How does a small protein hold on to a surface that mixes exposed backbone, greasy side chains and charge? This site on an aspartyl protease from Eubacteriales presents all three, spread over strands, loops and a little helix. Covering nonpolar groups is generally favorable, but every polar group taken out of water needs a new partner.

The target sequence is MRITCRDGLLFISLEVSYQGGKKTVDNVVINTGASRTVISPDAVAEIGIKYGPGDRIVGAYGIGGQQYAFEKQVEGIRFGPFRVGACNVDFGLIDPEGNINGLLGLDLLMQAGVVIDLKNLLFYEGL

The starting design, a 90-residue minibinder, is MRHLTFSANLEGAFDDPVELWKRIARKAAARGITMLSMLISEDEDGEPILHLRFIAENGELFRVTIDNLSGEPVDDVIDRALDEVAELAA

Predicted starting complex, target first:
Amino acid sequence: MRITCRDGLLFISLEVSYQGGKKTVDNVVINTGASRTVISPDAVAEIGIKYGPGDRIVGAYGIGGQQYAFEKQVEGIRFGPFRVGACNVDFGLIDPEGNINGLLGLDLLMQAGVVIDLKNLLFYEGL
Amino acid sequence: MRHLTFSANLEGAFDDPVELWKRIARKAAARGITMLSMLISEDEDGEPILHLRFIAENGELFRVTIDNLSGEPVDDVIDRALDEVAELAA
Repeated sequence: MRITCRDGLLFISLEVSYQGGKKTVDNVVINTGASRTVISPDAVAEIGIKYGPGDRIVGAYGIGGQQYAFEKQVEGIRFGPFRVGACNVDFGLIDPEGNINGLLGLDLLMQAGVVIDLKNLLFYEGL
Repeated sequence: MRHLTFSANLEGAFDDPVELWKRIARKAAARGITMLSMLISEDEDGEPILHLRFIAENGELFRVTIDNLSGEPVDDVIDRALDEVAELAA
């Protein structure tokens, strides 16, 4: 999978599967410094992902300031050759301008077992 | 996405941000509006800016920005912002 490097950040796309719907989310930053993956709810509202009473609300300091997010279980996340089944994902605004639609964190990066090749700007399976 | 801008008194508003989220979400739900996100940033002078995203009953996305440039209570400004979202989505 090709990585785009711009503005000092590494960008990819990923696919979210939720309640029978699928959505490709562009402008996702690879963030090995984050423990959890965050996706902008604007990017996935059309497949029905939105805050509901009783959802857990979590906070994190991020690129655009202090973020607050709600958590949902999704049926799957796909990026490049990798597929992660049912998992919990945080949904929250990452920057005020909305130019970044997600932060792919260690939770999914480690579960998928990725190699990030910074010299060639590639994202592939180990071994 | 429509962008609405407001000013309020944000002093003390972030003492309990999870409660602020839930309070905004209840106010929004009373109008058929769903809370999507909350972000707190700073302007050039270090003053807080509150960023909110909503989805209205008609499925339209709204961006609401509230800066710390007025003495008006933040809850009154949030109510006015949500009334405007509901009106524009009608």

All structures here are computed models, and the binding outcomes are predictions drawn from them, not measurements.

The binder's second strand pairs with a target strand, its Met38 and Ile40 making backbone hydrogen bonds to target Tyr68 and Gln66, respectively. Its first helix covers target Tyr51, Ile57 and Tyr68, while its Arg53 forms a salt bridge with target Asp42. Each mutant is made from and compared with the incumbent, the best design so far.

Does p.Met38Ala improve predicted binding? No, it makes it far worse. Besides pairing its backbone with target Tyr68, binder Met38 rests against that residue, and with alanine no reliable bound arrangement emerges. Alanine can make the same backbone bond, so the likely loss is the long side chain, which may support both interface and fold.

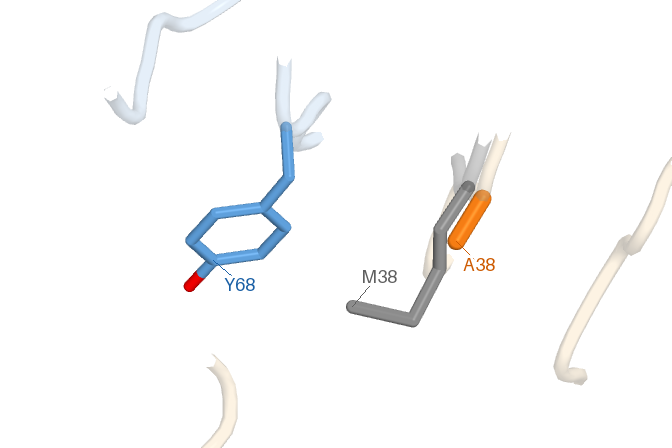
The p.Met38Ala swap beside target Tyr68, with the old side chain gray, the new one orange and the target blue. Throughout, dashed lines are the polar contacts of just the one model drawn; the discussion ignores those that don't recur across predictions.

Is modelled binding enhanced by p.Pro17Leu with p.Leu36Met? No, it is diminished. Binder residue 17 still meets target Tyr68, and residue 36 still meets target Pro41 and Lys50, but binder Ile40 loses its packing against Tyr68. A shift around that ring may be the cost, though this mutant cannot assign it to either swap.

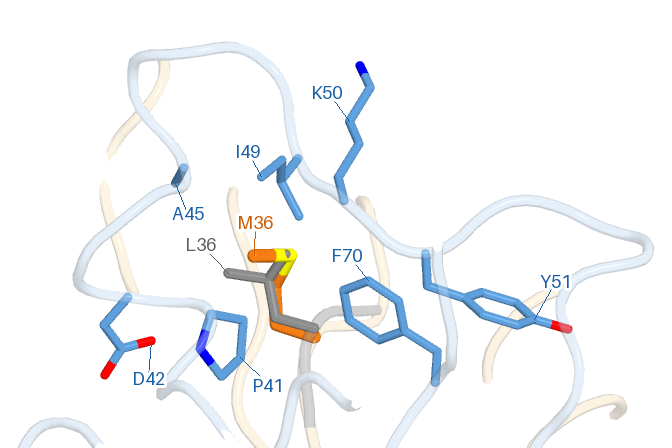
The p.Leu36Met swap among target Pro41, Lys50 and their neighbors.

What verdict describes the predicted consequence of p.Met35Ile with p.Ser41Thr? Improvement. On the binder's second strand, Ile35 settles against target Tyr51, which methionine only grazes, while Thr41, like serine, hardly reaches target Gly64. Binder Thr34 and Leu39 also gain contacts with target Tyr51 and Gly65, respectively. Both new residues are beta-branched and may steady the strand, but their contributions cannot be separated. Both enter the incumbent.

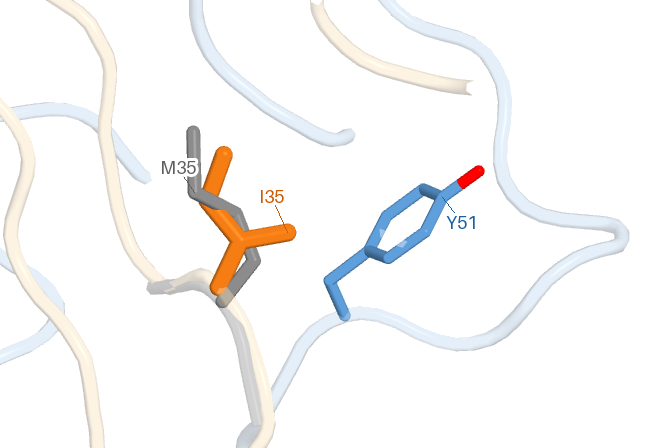
The p.Met35Ile swap beside target Tyr51.

Is the p.Ile35Phe mutant predicted to be a weaker or stronger partner? Apparently neither. Phenylalanine only brushes target Tyr51, and binder Thr34 loses its contact with that ring. Close packing here therefore seems dispensable, although the incumbent keeps Ile35.

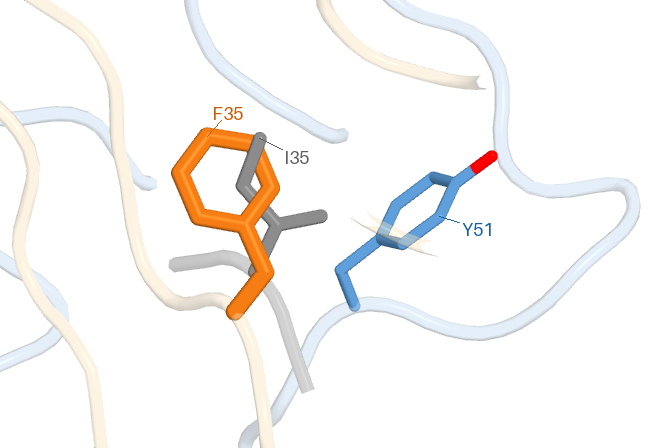
The p.Ile35Phe swap beside target Tyr51.

Would p.Val18Ile with p.Ser37Met hurt the binder's grip? Yes, the pair is expected to weaken it. In the binder's helix, Ile18 keeps target Ile57 and adds Tyr68. On its strand, Met37 presses against target Gln67 and Leu93, where serine only skims the surface, and binder Arg53 loses its hydrogen bond to the backbone of target Pro96. The added bulk may fit poorly at either position.

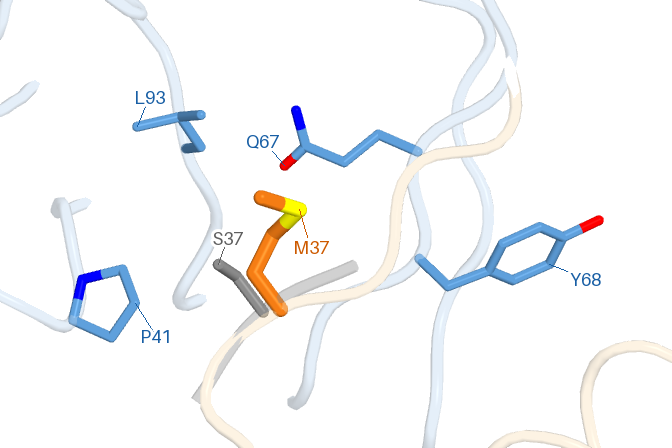
The p.Ser37Met swap with target Pro41, Gln67, Tyr68 and Leu93.

Does p.Met1Tyr improve computed binding? No, it makes it worse. The binder's terminal methionine scarcely touches target Asp42, whereas tyrosine lies against it and makes a hydrogen bond. Elsewhere, binder Thr34 parts from target Tyr51, a loss tolerated earlier. Perhaps the new bond fails to repay the cost of stripping water from a carboxylate.

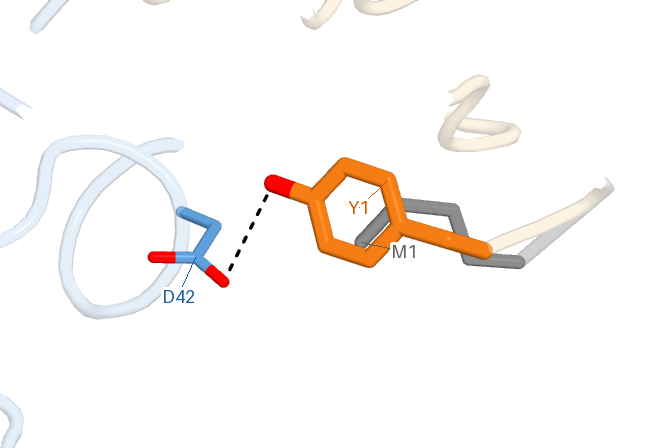
The p.Met1Tyr swap beside target Asp42.

Is predicted binding enhanced by p.Lys22Phe? No, it is essentially unaltered. Either side chain at this binder helix position leans on target Ile57. Lysine's hydrocarbon stem may already supply all the nonpolar surface that is useful here, and Lys22 stays.

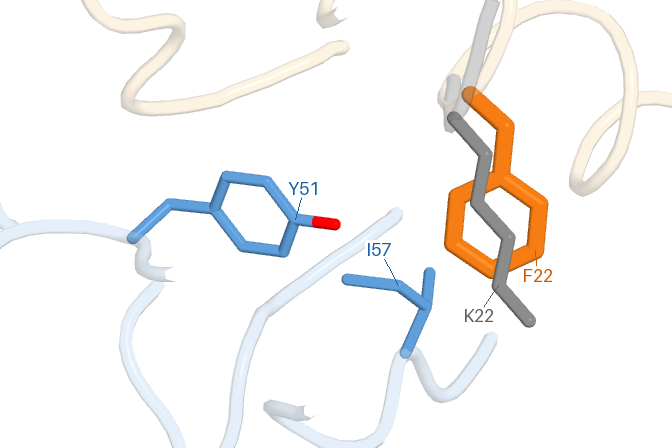
The p.Lys22Phe swap with target Tyr51 and Ile57.

What, does p.Ile40Met bring to modelled binding? Decline. Methionine preserves the backbone hydrogen bond to target Gln66 and adds packing against Gln66 and Tyr68. Those contacts do not explain the result, but replacing a beta-branched strand residue with a flexible one may cost more than they return.

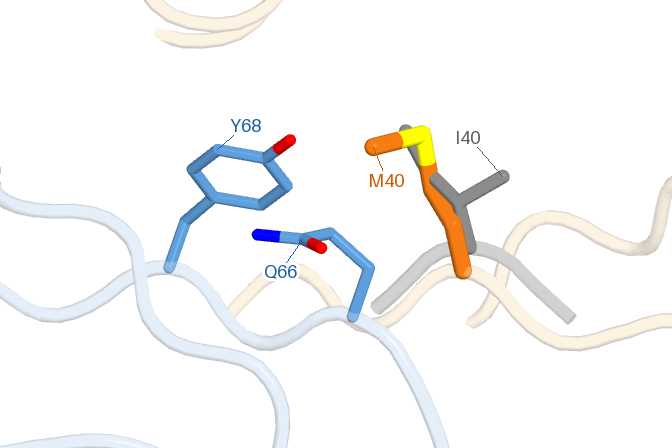
The p.Ile40Met swap with target Gln66 and Tyr68.

Is the p.Leu39Lys mutant a weaker or stronger partner? Weaker, by prediction. Binder Leu39, between the two backbone-paired residues, lies against target Gly65 and Gln67, and lysine retains only Gln67. The swap probably sacrifices a close nonpolar fit while bringing a charge into a partly sheltered place.

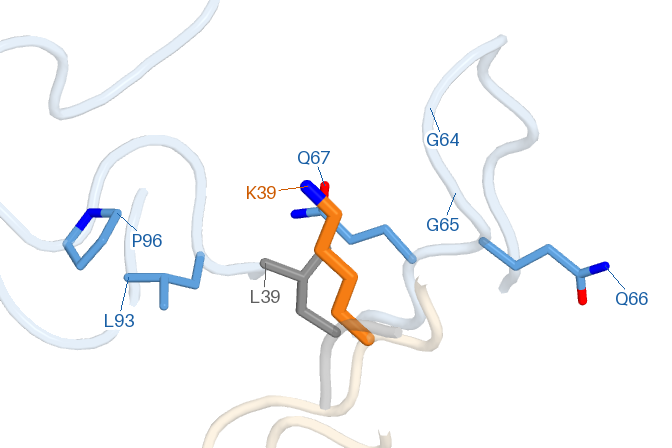
The p.Leu39Lys swap near target Gly65, Gln67, Leu93 and Pro96.

Would p.Val18Glu with p.Ile35Leu hurt the binder's grip? No, predicted binding holds steady. Binder Glu18 maintains the contact with target Ile57, plausibly through its methylene groups, leaving the charge in water. Leu35 largely withdraws from target Tyr51, and binder Thr34 loses that contact, echoing the phenylalanine mutant. Neither swap is carried forward.

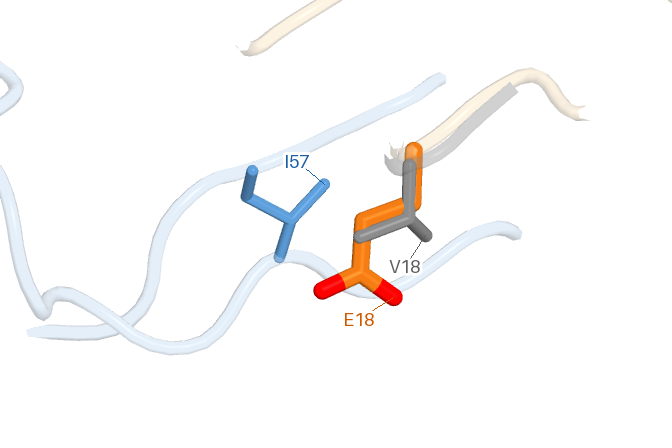
The p.Val18Glu swap beside target Ile57.

Does p.Ser37Met alone improve modelled binding? No, it makes it worse. Serine's glancing contacts with target Pro41, Tyr68 and Leu93 give way to firmer contact with Leu93, and binder Arg53 again loses its bond to target Pro96. Methionine is thus unfavorable even without a swap at binder position 18, possibly because space is tight.

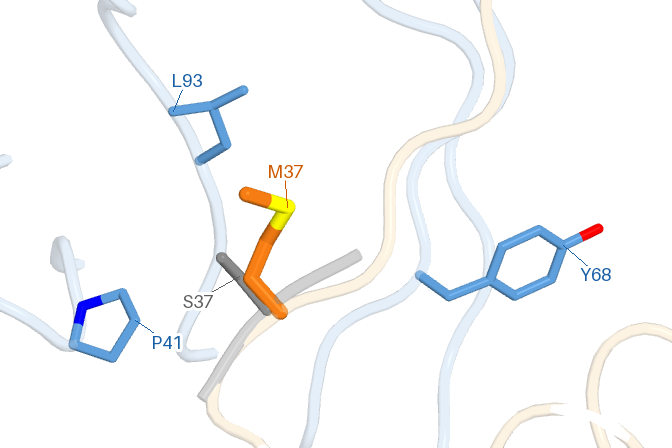
The p.Ser37Met swap with target Pro41, Tyr68 and Leu93.

Is computed binding enhanced by p.Trp21Ile? No, it is greatly diminished. From the binder's helix, Trp21 spans target Tyr51, Ile57, Tyr68, Ala69 and Phe70. With isoleucine, the binder cannot be placed with any confidence. Being hydrophobic is apparently not enough, and this aromatic patch seems to call for the broad, flat indole.

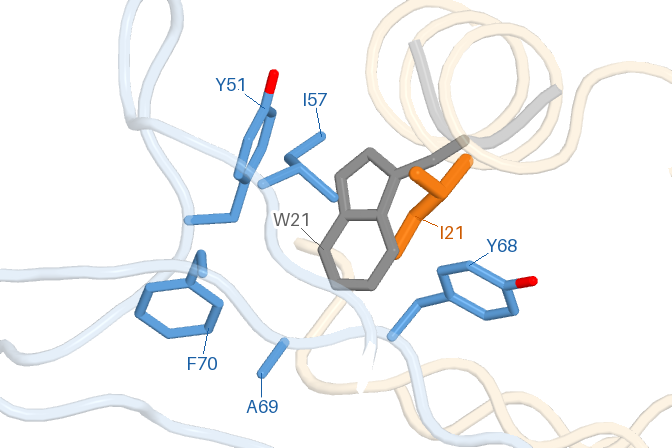
The p.Trp21Ile swap among target Tyr51, Ile57, Tyr68, Ala69 and Phe70.

Which word sums up the predicted effect of p.Val18Phe? Decline. Binder Val18 touches target Ile57, and phenylalanine extends to Val58 and Tyr68 as well. The contacts show no obvious fault, though a large, rigid ring could disturb how the helix sits.

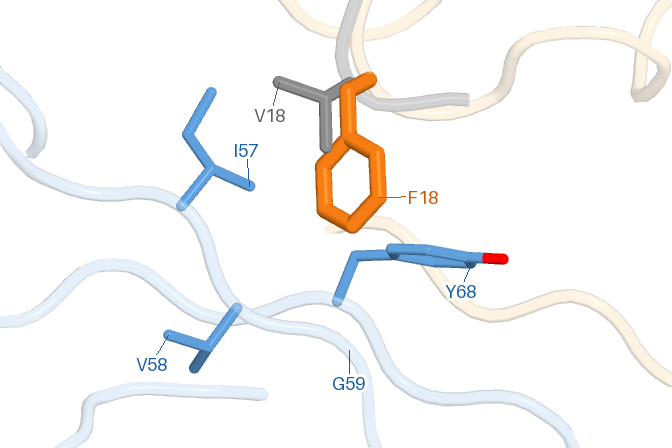
The p.Val18Phe swap with target Ile57, Val58, Gly59 and Tyr68.

Does p.Ala25Met with p.Leu39Tyr make a weaker or stronger partner? Far weaker, the prediction suggests. In the incumbent, helix residue Ala25 sits against target Tyr51 and strand residue Leu39 against target Gly65 and Gln67. The mutant yields no trustworthy complex. Both swaps add bulk, so crowding is plausible, but either or both could be responsible.

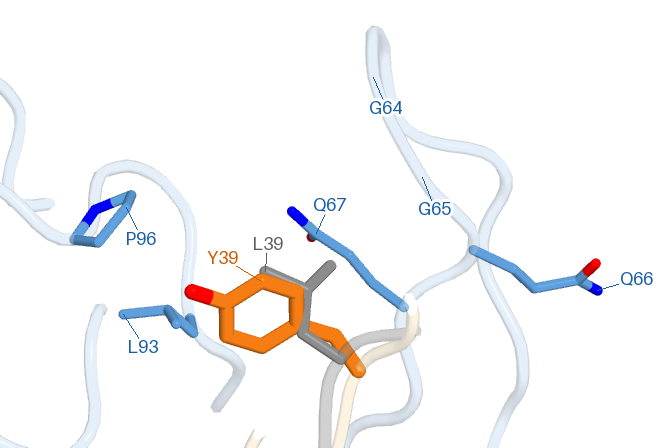
The p.Leu39Tyr swap near target Gly65, Gln67, Leu93 and Pro96.

Would p.Leu36Met alone hurt the binder's grip? No, it is predicted to improve it, and Met36 joins the incumbent. Like leucine, it contacts target Pro41 and Lys50, while binder Thr34 lets go of Lys50. The partners are unchanged, so the unbranched chain may simply fit them better. This casts suspicion on p.Pro17Leu in the earlier pair, although the surrounding sequence has also changed.

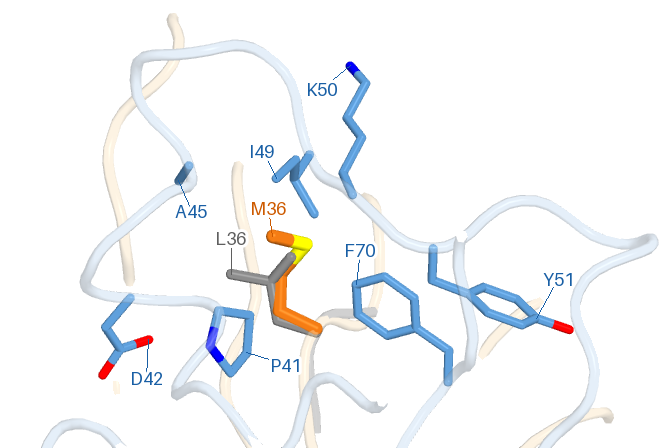
The p.Leu36Met swap among target Pro41, Lys50 and their neighbors.

Does p.Ser37Ala improve predicted binding? Yes, and it too is carried forward. In the incumbent with Met36, binder Ser37 rests against target Gly92 and Leu93, and alanine keeps both contacts. It probably spares the burial of a hydroxyl without bringing methionine's bulk. Binder Arg53 loses its bond to target Pro96 here as well, so that loss alone is a poor explanation for the Met37 results.

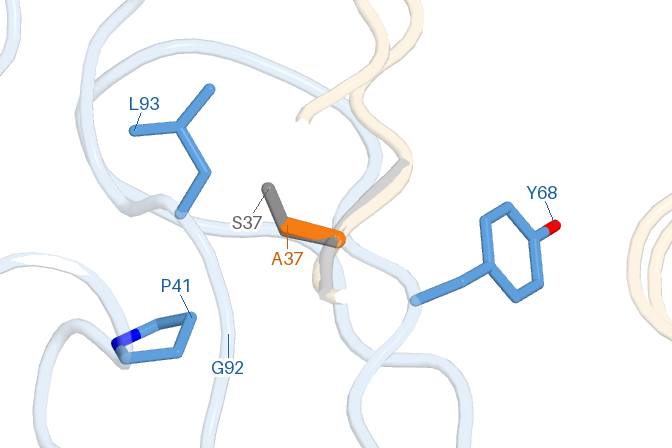
The p.Ser37Ala swap with target Pro41, Tyr68, Gly92 and Leu93.

Is modelled binding enhanced by p.Leu61Lys? No, it is about the same. On the binder's fourth strand, packing against target Asp42 is exchanged for a hydrogen bond to its backbone, with no salt bridge from the lysine. Binder Arg53 regains its bond to target Pro96. Competition from water may leave these bonds little net value, and Leu61 stays.

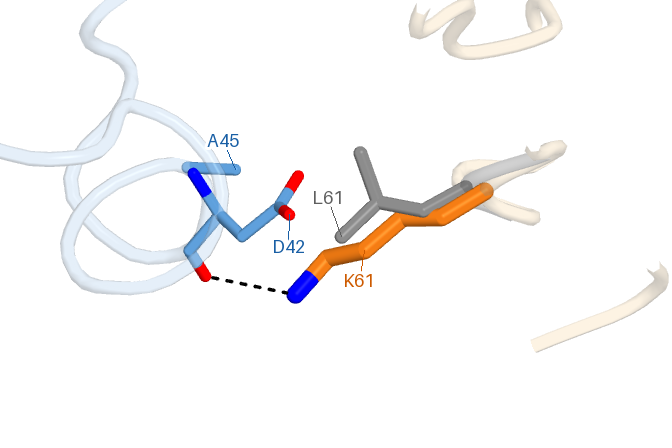
The p.Leu61Lys swap with target Asp42 and Ala45.

The best design overall carries p.Met35Ile, p.Leu36Met, p.Ser37Ala and p.Ser41Thr, all on the second strand. It is predicted to bind far better than the starting design, with a confidently modelled interface.

Its sequence is MRHLTFSANLEGAFDDPVELWKRIARKAAARGITIMAMLITEDEDGEPILHLRFIAENGELFRVTIDNLSGEPVDDVIDRALDEVAELAA

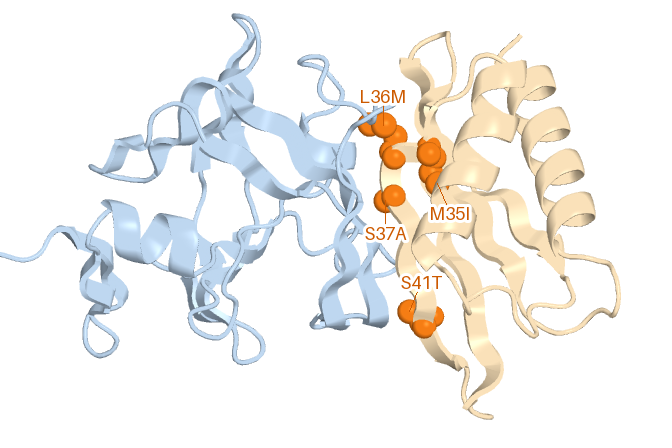
The whole final complex, with the target pale blue, the binder pale orange and the side chains that differ from the start as orange spheres.

What, then, does this target want? The predictions favor a binder strand that pairs with the backbone of target Gln66 and Tyr68, beside a helix that lays Trp21 across the aromatic patch. Along that binder strand they favor flexible methionine at 36, small nonpolar alanine at 37, long methionine at 38, leucine at 39 and beta-branched isoleucine at 40. Ile35 and Thr41 help as a pair, although position 35 accepts other hydrophobic residues. In the final model, binder Arg53 and Arg63 also form salt bridges with target Asp42 and Glu97, respectively, though no swap tests their worth.

Binder positions 22 and 61 each tolerate either lysine or the nonpolar residue examined there. The predictions discourage shrinking binder Trp21 or Met38, placing lysine at 39 or methionine at 37 or 40, putting an aromatic ring at 1 or 18, and enlarging 25 and 39 together. On this surface they favor side chains that fit the available space over those that merely touch more of the target.